Mutating a minibinder against RpfC

The target is the sensory/regulatory protein RpfC from Planctomycetaceae.

Target sequence: MNLAKESMSDASPQLLVADDDCAFRETVLEFLEPHFQTIAVDCAEHAIEVVSTTSIDVVLFDMHMHVMTGLDAIRWLREHQSRLPCILMTSDLSQELEAEAYGLETFSVLRKPPRAQHLIDTIHCALEL

Starting binder sequence: MKLLIKIVKGEGYVIAQVFDSKGEFIIQMDVELDVEPRYGPLPKVKGMSESLREAIISFKKNLYENSFEKAVELFKEKLREKGIEFEIEVR

The predicted pose of the binder on its target:
């Protein structure tokens, strides 16, 4: 029975990670790679470009990136009619930020750094949509 | 309307997803139990009644203040008090 091989071929879910902190980006990819096909970029603008040119199923945005914040990127996506599930990460999590993010249809807002298993479970929940 | 509420209990966190009676996603709540609690209003989202929102806020608070099992029992009691039909699945 080759069910795992067939289910993981061209239909495997693709995760995009946008974070300008190289060390954090490398660390989070190490625990995400066993579970997801992952593309990483270092800024929101590049993330938007990748979403526009590649089939992406979930995006993980760091909030604090240069020029365009993660929330700015989510806003841009919603203004351009994307319903792509987005997860926002921030070290400065607040009720005000959560409210704004959910108002932009952000799937989840997580404290940075997240627990590895928590992030993995959150991504799986997003893929089930 | 009968909600489906799916709860994932992890080590140091809880994820709760709420779906309406047609299976449509309403909201996901991620709660971290080993960090500074974040009380306060859950954001308003389309498709979520004020009664449901109040019950979810209460659940979040109870997750910080009680065992997981007690928090879930209190959540069920609140939902019943609000007249909300539900089914809860815990993983």
């Amino acid at each position: 029975m080759n069910l795992a091989k067939e289910s993981m071929s061209d239909a495997s879910p693709q995760l995009l990670v946008a974070d300008d902190d190289c060390a954090f980006r490398e660390t989070v990819l190490e625990f995400l790679e066993p579970h997801f096909q992952t593309i990483a970029v270092d800024c929101a603008e590049h993330a938007i470009e990748v979403v526009s040119t590649t089939s992406i199923d979930v995006v993980l945005f760091d909030m604090h990136m240069h020029v365009m914040t993660g929330l700015d990127a989510i806003r841009w996506l919603r203004e351009h009619q994307s319903r792509l599930p987005c997860i926002l990460m921030t070290s400065d999590l607040s009720q005000e930020l959560e409210a704004e993010a959910y108002g932009l249809e952000t799937f989840s807002v997580l404290r940075k750094p997240p627990r590895a298993q928590h992030l993995i479970d959150t991504i799986h929940c997003a893929l089930e949509l | 309307m009968k909600l489906l509420i799916k709860i994932v209990k992890g080590e140091g966190y809880v994820i709760a997803q709420v779906f309406d009676s047609k299976g449509e996603f309403i909201i996901q709540m991620d709660v971290e139990l080993d960090v500074e609690p974040r009380y306060g209003p859950l954001p308003k989202v389309k498709g979520m009644s004020e009664s449901l929102r109040e019950a979810i806020i209460s659940f979040k608070k109870n997750l910080y203040e009680n065992s997981f099992e007690k928090a879930v029992e209190l959540f069920k009691e609140k939902l019943r008090e609000k007249g909300i039909e539900f089914e809860i699945e815990v993983r």

Every structure and binding effect described here is computed, and none is measured.

What happens with lysine in place of the binder's Leu74?

Prediction: The modelled interaction is essentially unchanged. This position lies in the binder's second helix, where neither side chain keeps steady contact with the target. The starting design remains the parent, the design on which the next mutant is built.

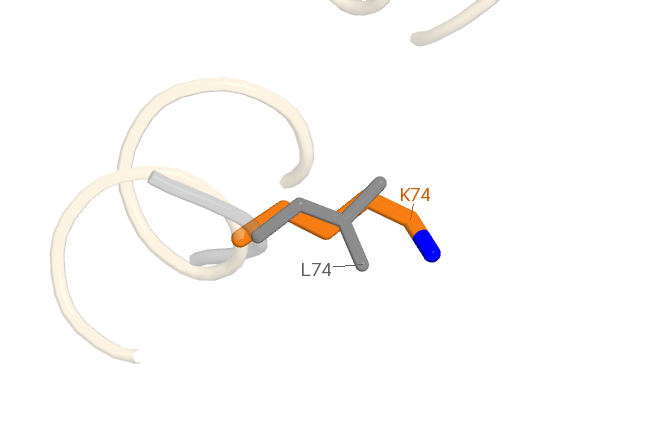
Lysine in place of Leu74, with the old side chain gray and the new one orange; target residues, blue in close-ups, are too distant to appear. Only one of the repeated predictions is pictured each time, with dashes for its possible hydrogen bonds; the text follows the consensus of the predictions, so the two can differ.

What does valine do in place of Tyr13, on the binder's second strand?

Prediction: The mutant is less likely to bind, by the model, and is dropped. Tyrosine rests against the target's Gln117, His118 and Asp121, hydrogen bonding to Asp121 and the Gln117 backbone. Valine lacks both the reach and the hydroxyl, a plausible cause, though the mutant cannot be placed reliably on the target.

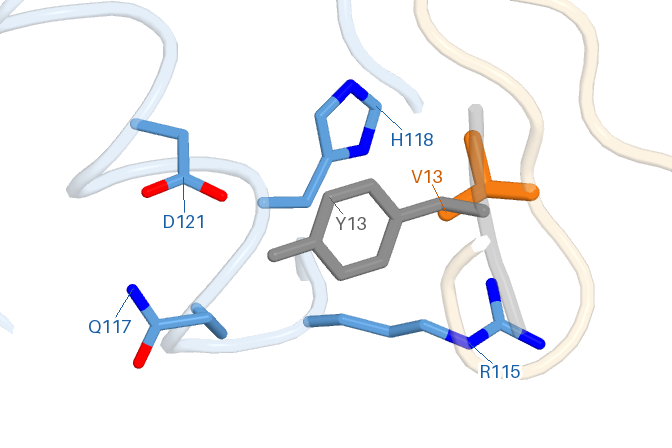
Valine in place of Tyr13, with target residues Gln117, His118 and Asp121.

How does tyrosine fare in place of Phe25, in a binder loop?

Prediction: It ties with the parent by the score and is not kept. Either ring lies against the target's Phe107 and Leu129. Tyrosine adds a hydrogen bond to the Phe107 backbone, but an extra bond may only repay the cost of taking a hydroxyl out of water.

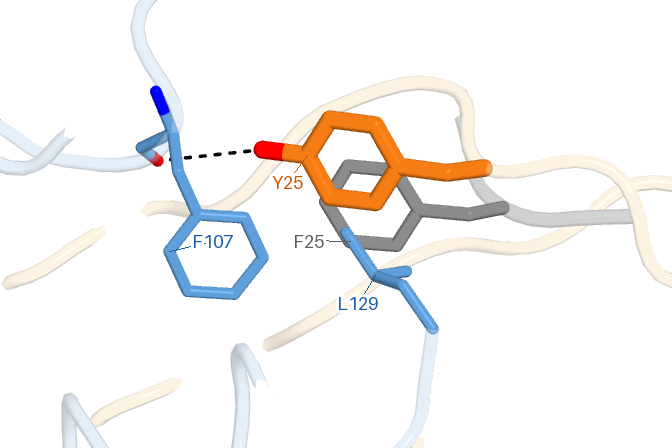
Tyrosine in place of Phe25, with target residues Phe107 and Leu129.

What about lysine in place of Ile15, on the binder's second strand?

Prediction: The modelled interaction gets weaker, so isoleucine stays. It sits against His118, Asp121 and Cys125 on a target helix. No trustworthy bound arrangement emerges for the mutant, but a charged side chain probably suits this close packing poorly, even with an aspartate nearby.

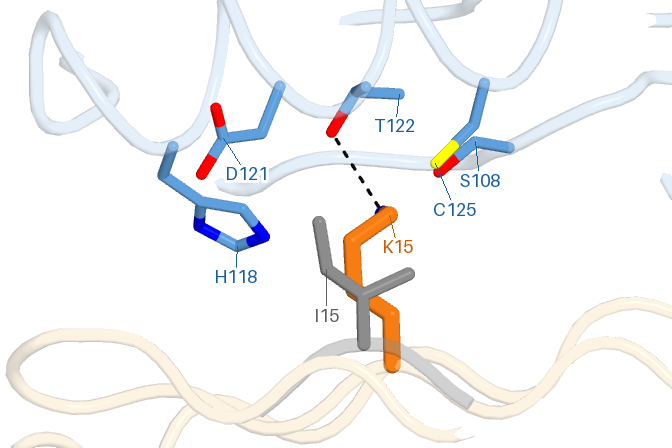
Lysine in place of Ile15, with target residues His118, Asp121, Thr122 and Cys125.

What comes of phenylalanine in place of Pro41, in a binder loop?

Prediction: This mutant is superior by the score. Proline only grazes the target's Gln95, whereas phenylalanine lies against both Gln95 and Glu98, and the binder's Pro43 now meets Glu98 too. The broad ring likely helps by covering the carbon-rich stems of these polar helix residues. The mutant becomes the parent.

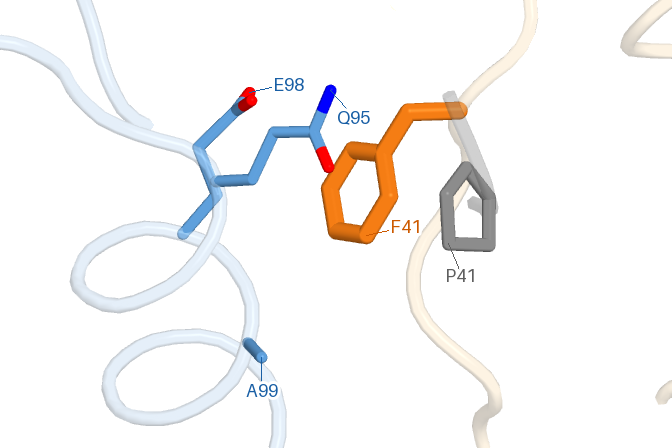
Phenylalanine in place of Pro41, with target residues Gln95, Glu98 and Ala99.

What does asparagine do in place of Gln28, on the binder's third strand?

Prediction: The modelled interaction gets much stronger, and Asn28 is carried forward. Both residues touch the target's Phe107 and hydrogen bond through their own backbone to its Tyr102, so local contacts do not explain the gain.

Elsewhere, the binder's Lys6 gains a salt bridge to target Glu128, and the binder's Gln17 reaches Phe107, while its Tyr13 and Asp30 give up some contacts. Asparagine is one carbon shorter than glutamine, which may let the strands settle differently against the target.

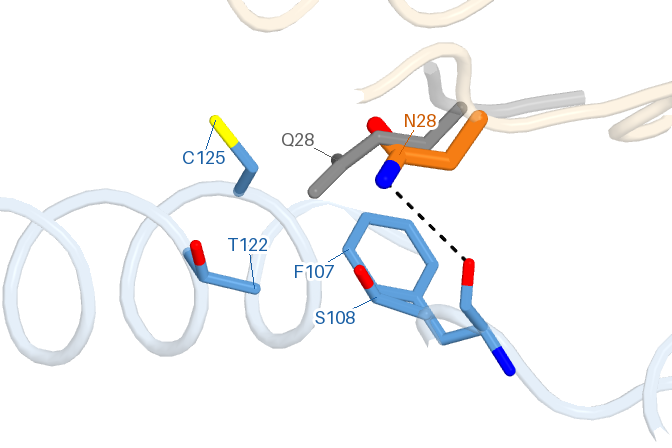
Asparagine in place of Gln28, with target residues Phe107, Ser108, Thr122 and Cys125.

How does methionine fare in place of Asp30, on the same binder strand?

Prediction: By the model, the mutant is far less likely to bind, and it is dropped. Aspartate hydrogen bonds to the target's Ser108 and His118. Methionine merely leans on His118, and the binder's Ile15 loses touch with target Thr122. This polar spot seems to need a compact hydrogen bond acceptor.

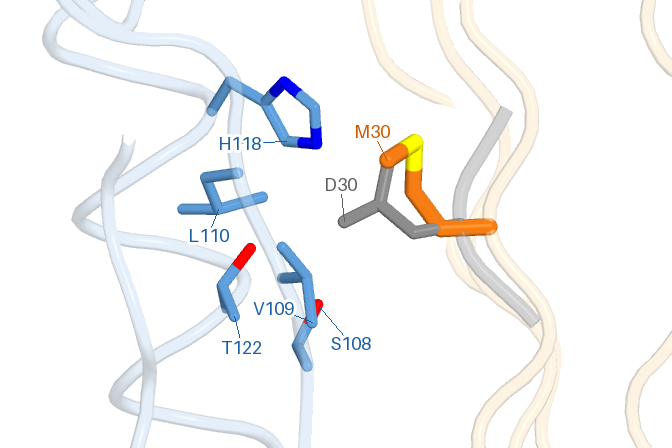
Methionine in place of Asp30, with target residues Ser108, His118 and Thr122.

What about threonine in place of Gln17, on the binder's second strand?

Prediction: The mutant is more likely to bind, by the model, and becomes the parent. Threonine keeps glutamine's contact with the target's Phe107 but gives up its packing and hydrogen bond with Cys125. Meanwhile, the binder's Val8 reaches Cys125, its Phe25 meets target Glu105, and its Asp30 regains a hydrogen bond to target Thr122. The smaller side chain may allow its neighbours a closer fit.

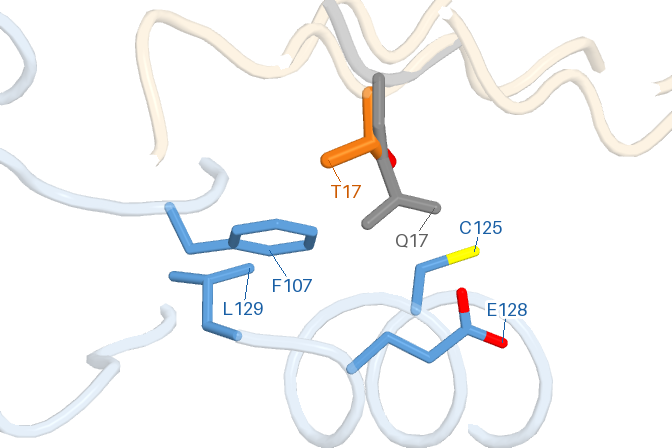
Threonine in place of Gln17, with target residues Phe107 and Cys125.

What happens with aspartate in place of Val35, in a binder loop?

Prediction: Mutant and parent are level by the score, so valine stays. It only brushes the target's Arg111, with which aspartate forms a salt bridge. However, the binder's Glu32 switches from Arg111 to target Arg115, so the charges may be rearranging with little net benefit.

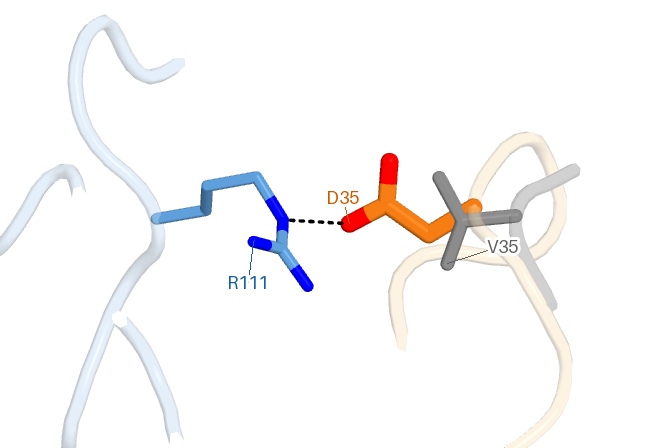
Aspartate in place of Val35, with target residue Arg111.

What does glutamate do in place of Arg38, also in a binder loop?

Prediction: The modelled interaction holds steady, and the parent is retained. Arginine's salt bridge to the target's Glu98 gives way to packing and a hydrogen bond with its Gln95. One polar partner appears to substitute for another.

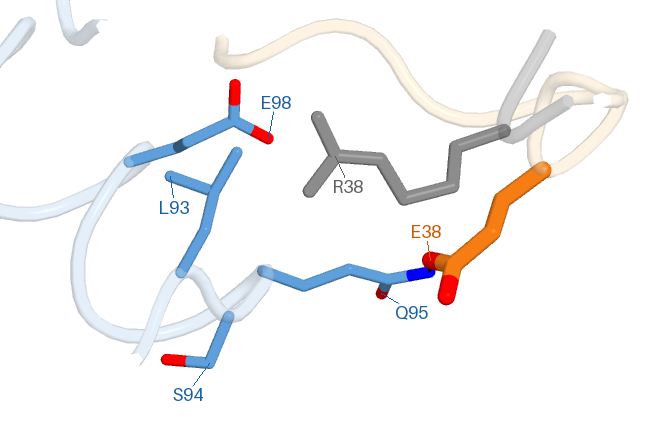
Glutamate in place of Arg38, with target residues Gln95 and Glu98.

How does histidine fare in place of Glu32, on the binder's third strand?

Prediction: It is inferior by the score and is not kept. Histidine still touches the target's His118 and adds Leu110, but the salt bridge to Arg111 disappears, as does contact between the binder's Phe41 and target Glu98. The new packing apparently cannot replace a negative charge near the target's arginines.

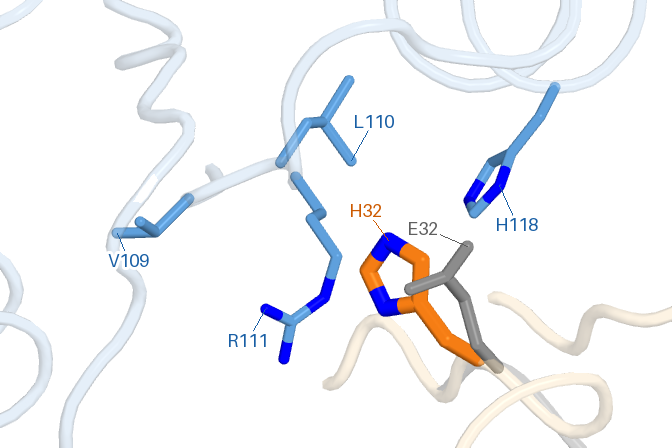
Histidine in place of Glu32, with target residues Leu110, Arg111 and His118.

What comes of isoleucine in place of the binder's Asn28?

Prediction: The modelled interaction gets weaker, so asparagine stays. Isoleucine touches the target's Tyr102, Phe107 and Ser108, but the backbone hydrogen bond to Tyr102 is lost. The binder's Val8 and Ile15 also leave target Cys125, although its Thr17 arrives there. A branched hydrophobic residue may disturb how the strand sits.

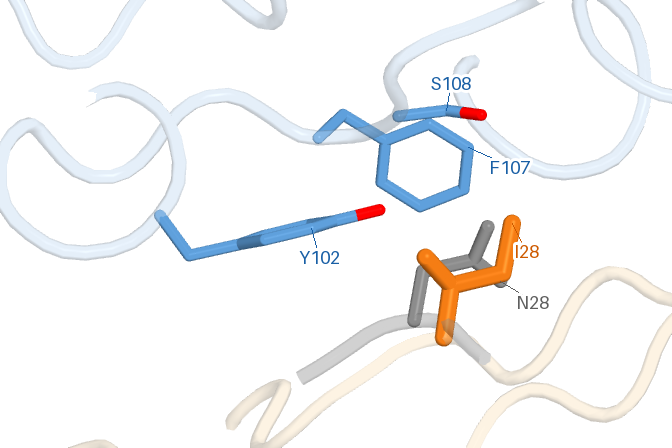
Isoleucine in place of Asn28, with target residues Tyr102, Phe107 and Ser108.

What about arginine in place of the binder's Tyr13?

Prediction: This mutant is far inferior by the score and is dropped. Arginine touches and hydrogen bonds to the target's His118, but loses tyrosine's links to Gln117 and Asp121. The binder's Asp30 also loses its bond to target Ser108. Taken with the valine mutant, this suggests the site favors a ring carrying a well-placed hydroxyl.

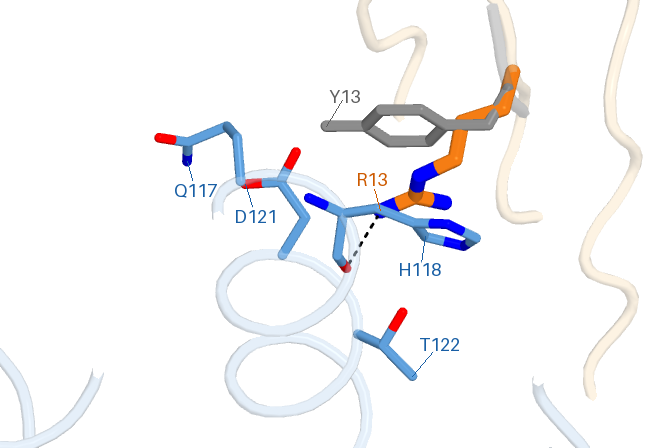
Arginine in place of Tyr13, with target residues Gln117, His118 and Asp121.

What does histidine do in place of Lys6, on the binder's first strand?

Prediction: By the model, binding is about as likely as before, and lysine stays. The salt bridge to the target's Glu128 becomes a hydrogen bond, which seems to serve as well. The binder's Glu24 also parts from target Arg83 without evident cost.

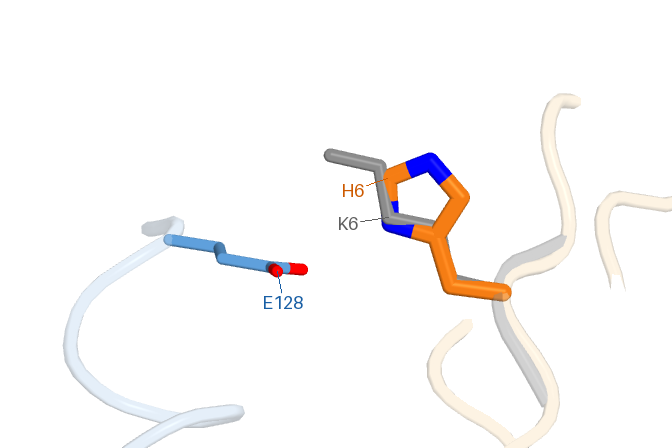
Histidine in place of Lys6, with target residue Glu128.

What happens with arginine in place of Glu24, in a binder loop?

Prediction: The modelled interaction is much the same, and the parent stands. Reversing the charge removes the salt bridge to the target's Arg83 and leaves this position without a lasting partner. Salt bridges between loops often contribute little because water competes for both charges, which may apply here.

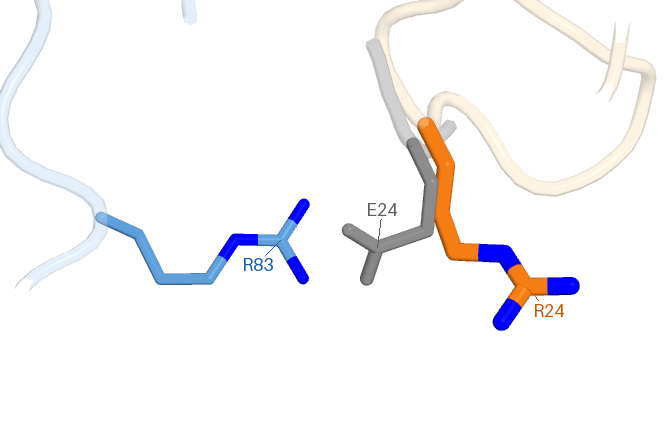
Arginine in place of Glu24, with target residue Arg83.

How does glycine fare in place of the binder's Arg38?

Prediction: It matches the parent by the score and is not adopted. The salt bridge to the target's Glu98 goes, as does the binder's Phe41 contact there, while the binder's Ile27 meets target Tyr102. With glutamate and glycine both tolerated, this arginine looks dispensable.

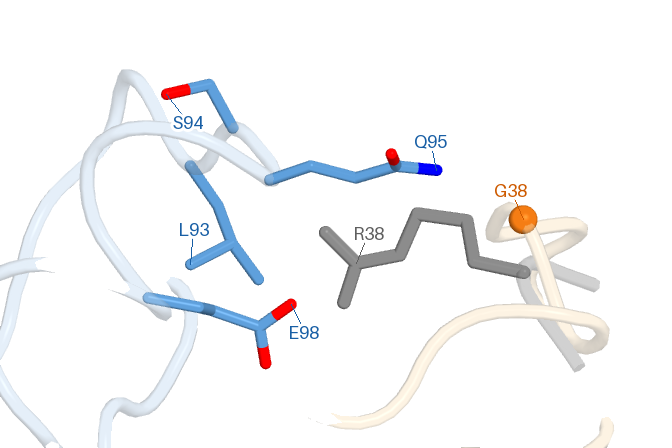
Glycine in place of Arg38, with target residues Gln95 and Glu98.

What about arginine in place of Phe19, on the binder's second strand?

Prediction: The mutant is about equally likely to bind, by the model, so phenylalanine stays. Both side chains rest on the target's Leu129, with arginine's long carbon stem presumably standing in for the ring.

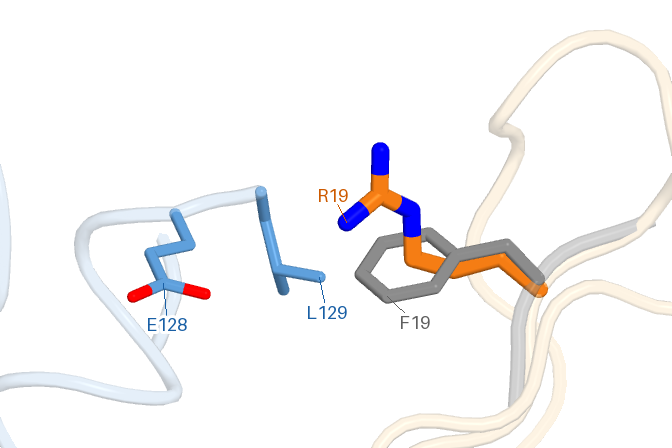
Arginine in place of Phe19, with target residues Glu128 and Leu129.

What comes of glutamate in place of Asp34, in a binder loop?

Prediction: There is no real change in the modelled interaction, and aspartate is retained. Either acid forms a salt bridge with the target's Arg115, so the loop appears to accommodate the extra length.

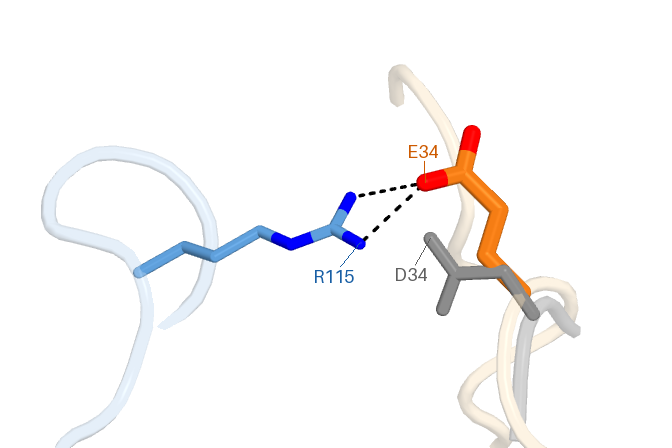
Glutamate in place of Asp34, with target residue Arg115.

What does aspartate do in place of the binder's Glu32?

Prediction: The two are comparable by the score, and glutamate stays. The shorter acid leaves the target's Arg111 and His118 and pairs with its Arg115. Set beside the histidine mutant, this suggests that negative charge matters more than which arginine receives it.

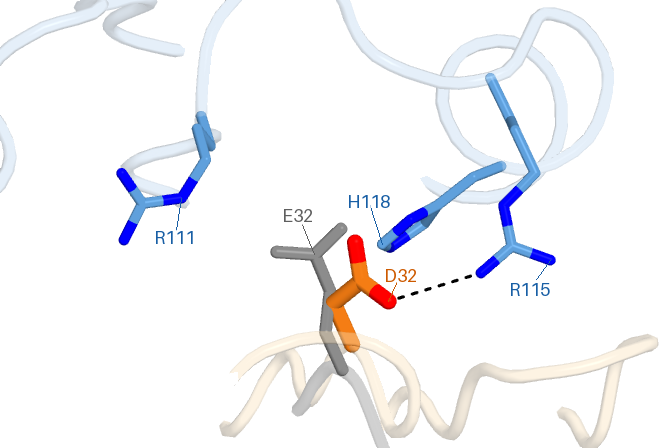
Aspartate in place of Glu32, with target residues Arg111, Arg115 and His118.

The best design overall carries threonine in place of Gln17, asparagine in place of Gln28 and phenylalanine in place of Pro41. By the model, it is far more likely to bind than the starting design, and its interface is predicted with confidence.

Final binder sequence: MKLLIKIVKGEGYVIATVFDSKGEFIINMDVELDVEPRYGFLPKVKGMSESLREAIISFKKNLYENSFEKAVELFKEKLREKGIEFEIEVR

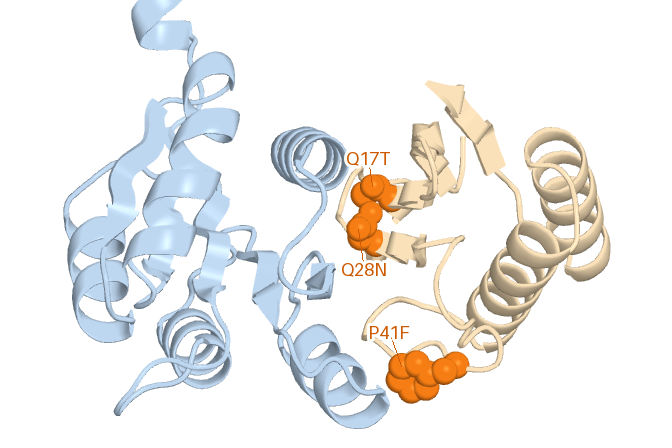
The final complex, with the target pale blue, the binder pale orange and the side chains that differ from the start as orange spheres.

The predictions favor a binder whose strands fit closely against the target's helix from Gln117 to Cys125 and the neighbouring Phe107 and Ser108. On the binder, that means tyrosine at position 13 for packing and hydrogen bonds, a hydrophobic residue such as isoleucine at 15, and aspartate at 30 to bond with the target's Ser108, His118 and Thr122. Short polar side chains do best among those tried at binder positions 17 and 28, with asparagine at 28 bringing the largest predicted gain.

Around this centre, the predictions favor an acid at binder position 32, facing the target's Arg111 or Arg115, and an aromatic ring at 41, over the target's Gln95 and Glu98. Binder positions 6, 19, 24, 25, 34, 35 and 38 tolerate the mutations tried, even where a salt bridge comes or goes. The changes to avoid in the binder are valine or arginine at 13, lysine at 15, hydrophobic replacements at 28 or 30, and loss of the negative charge at 32.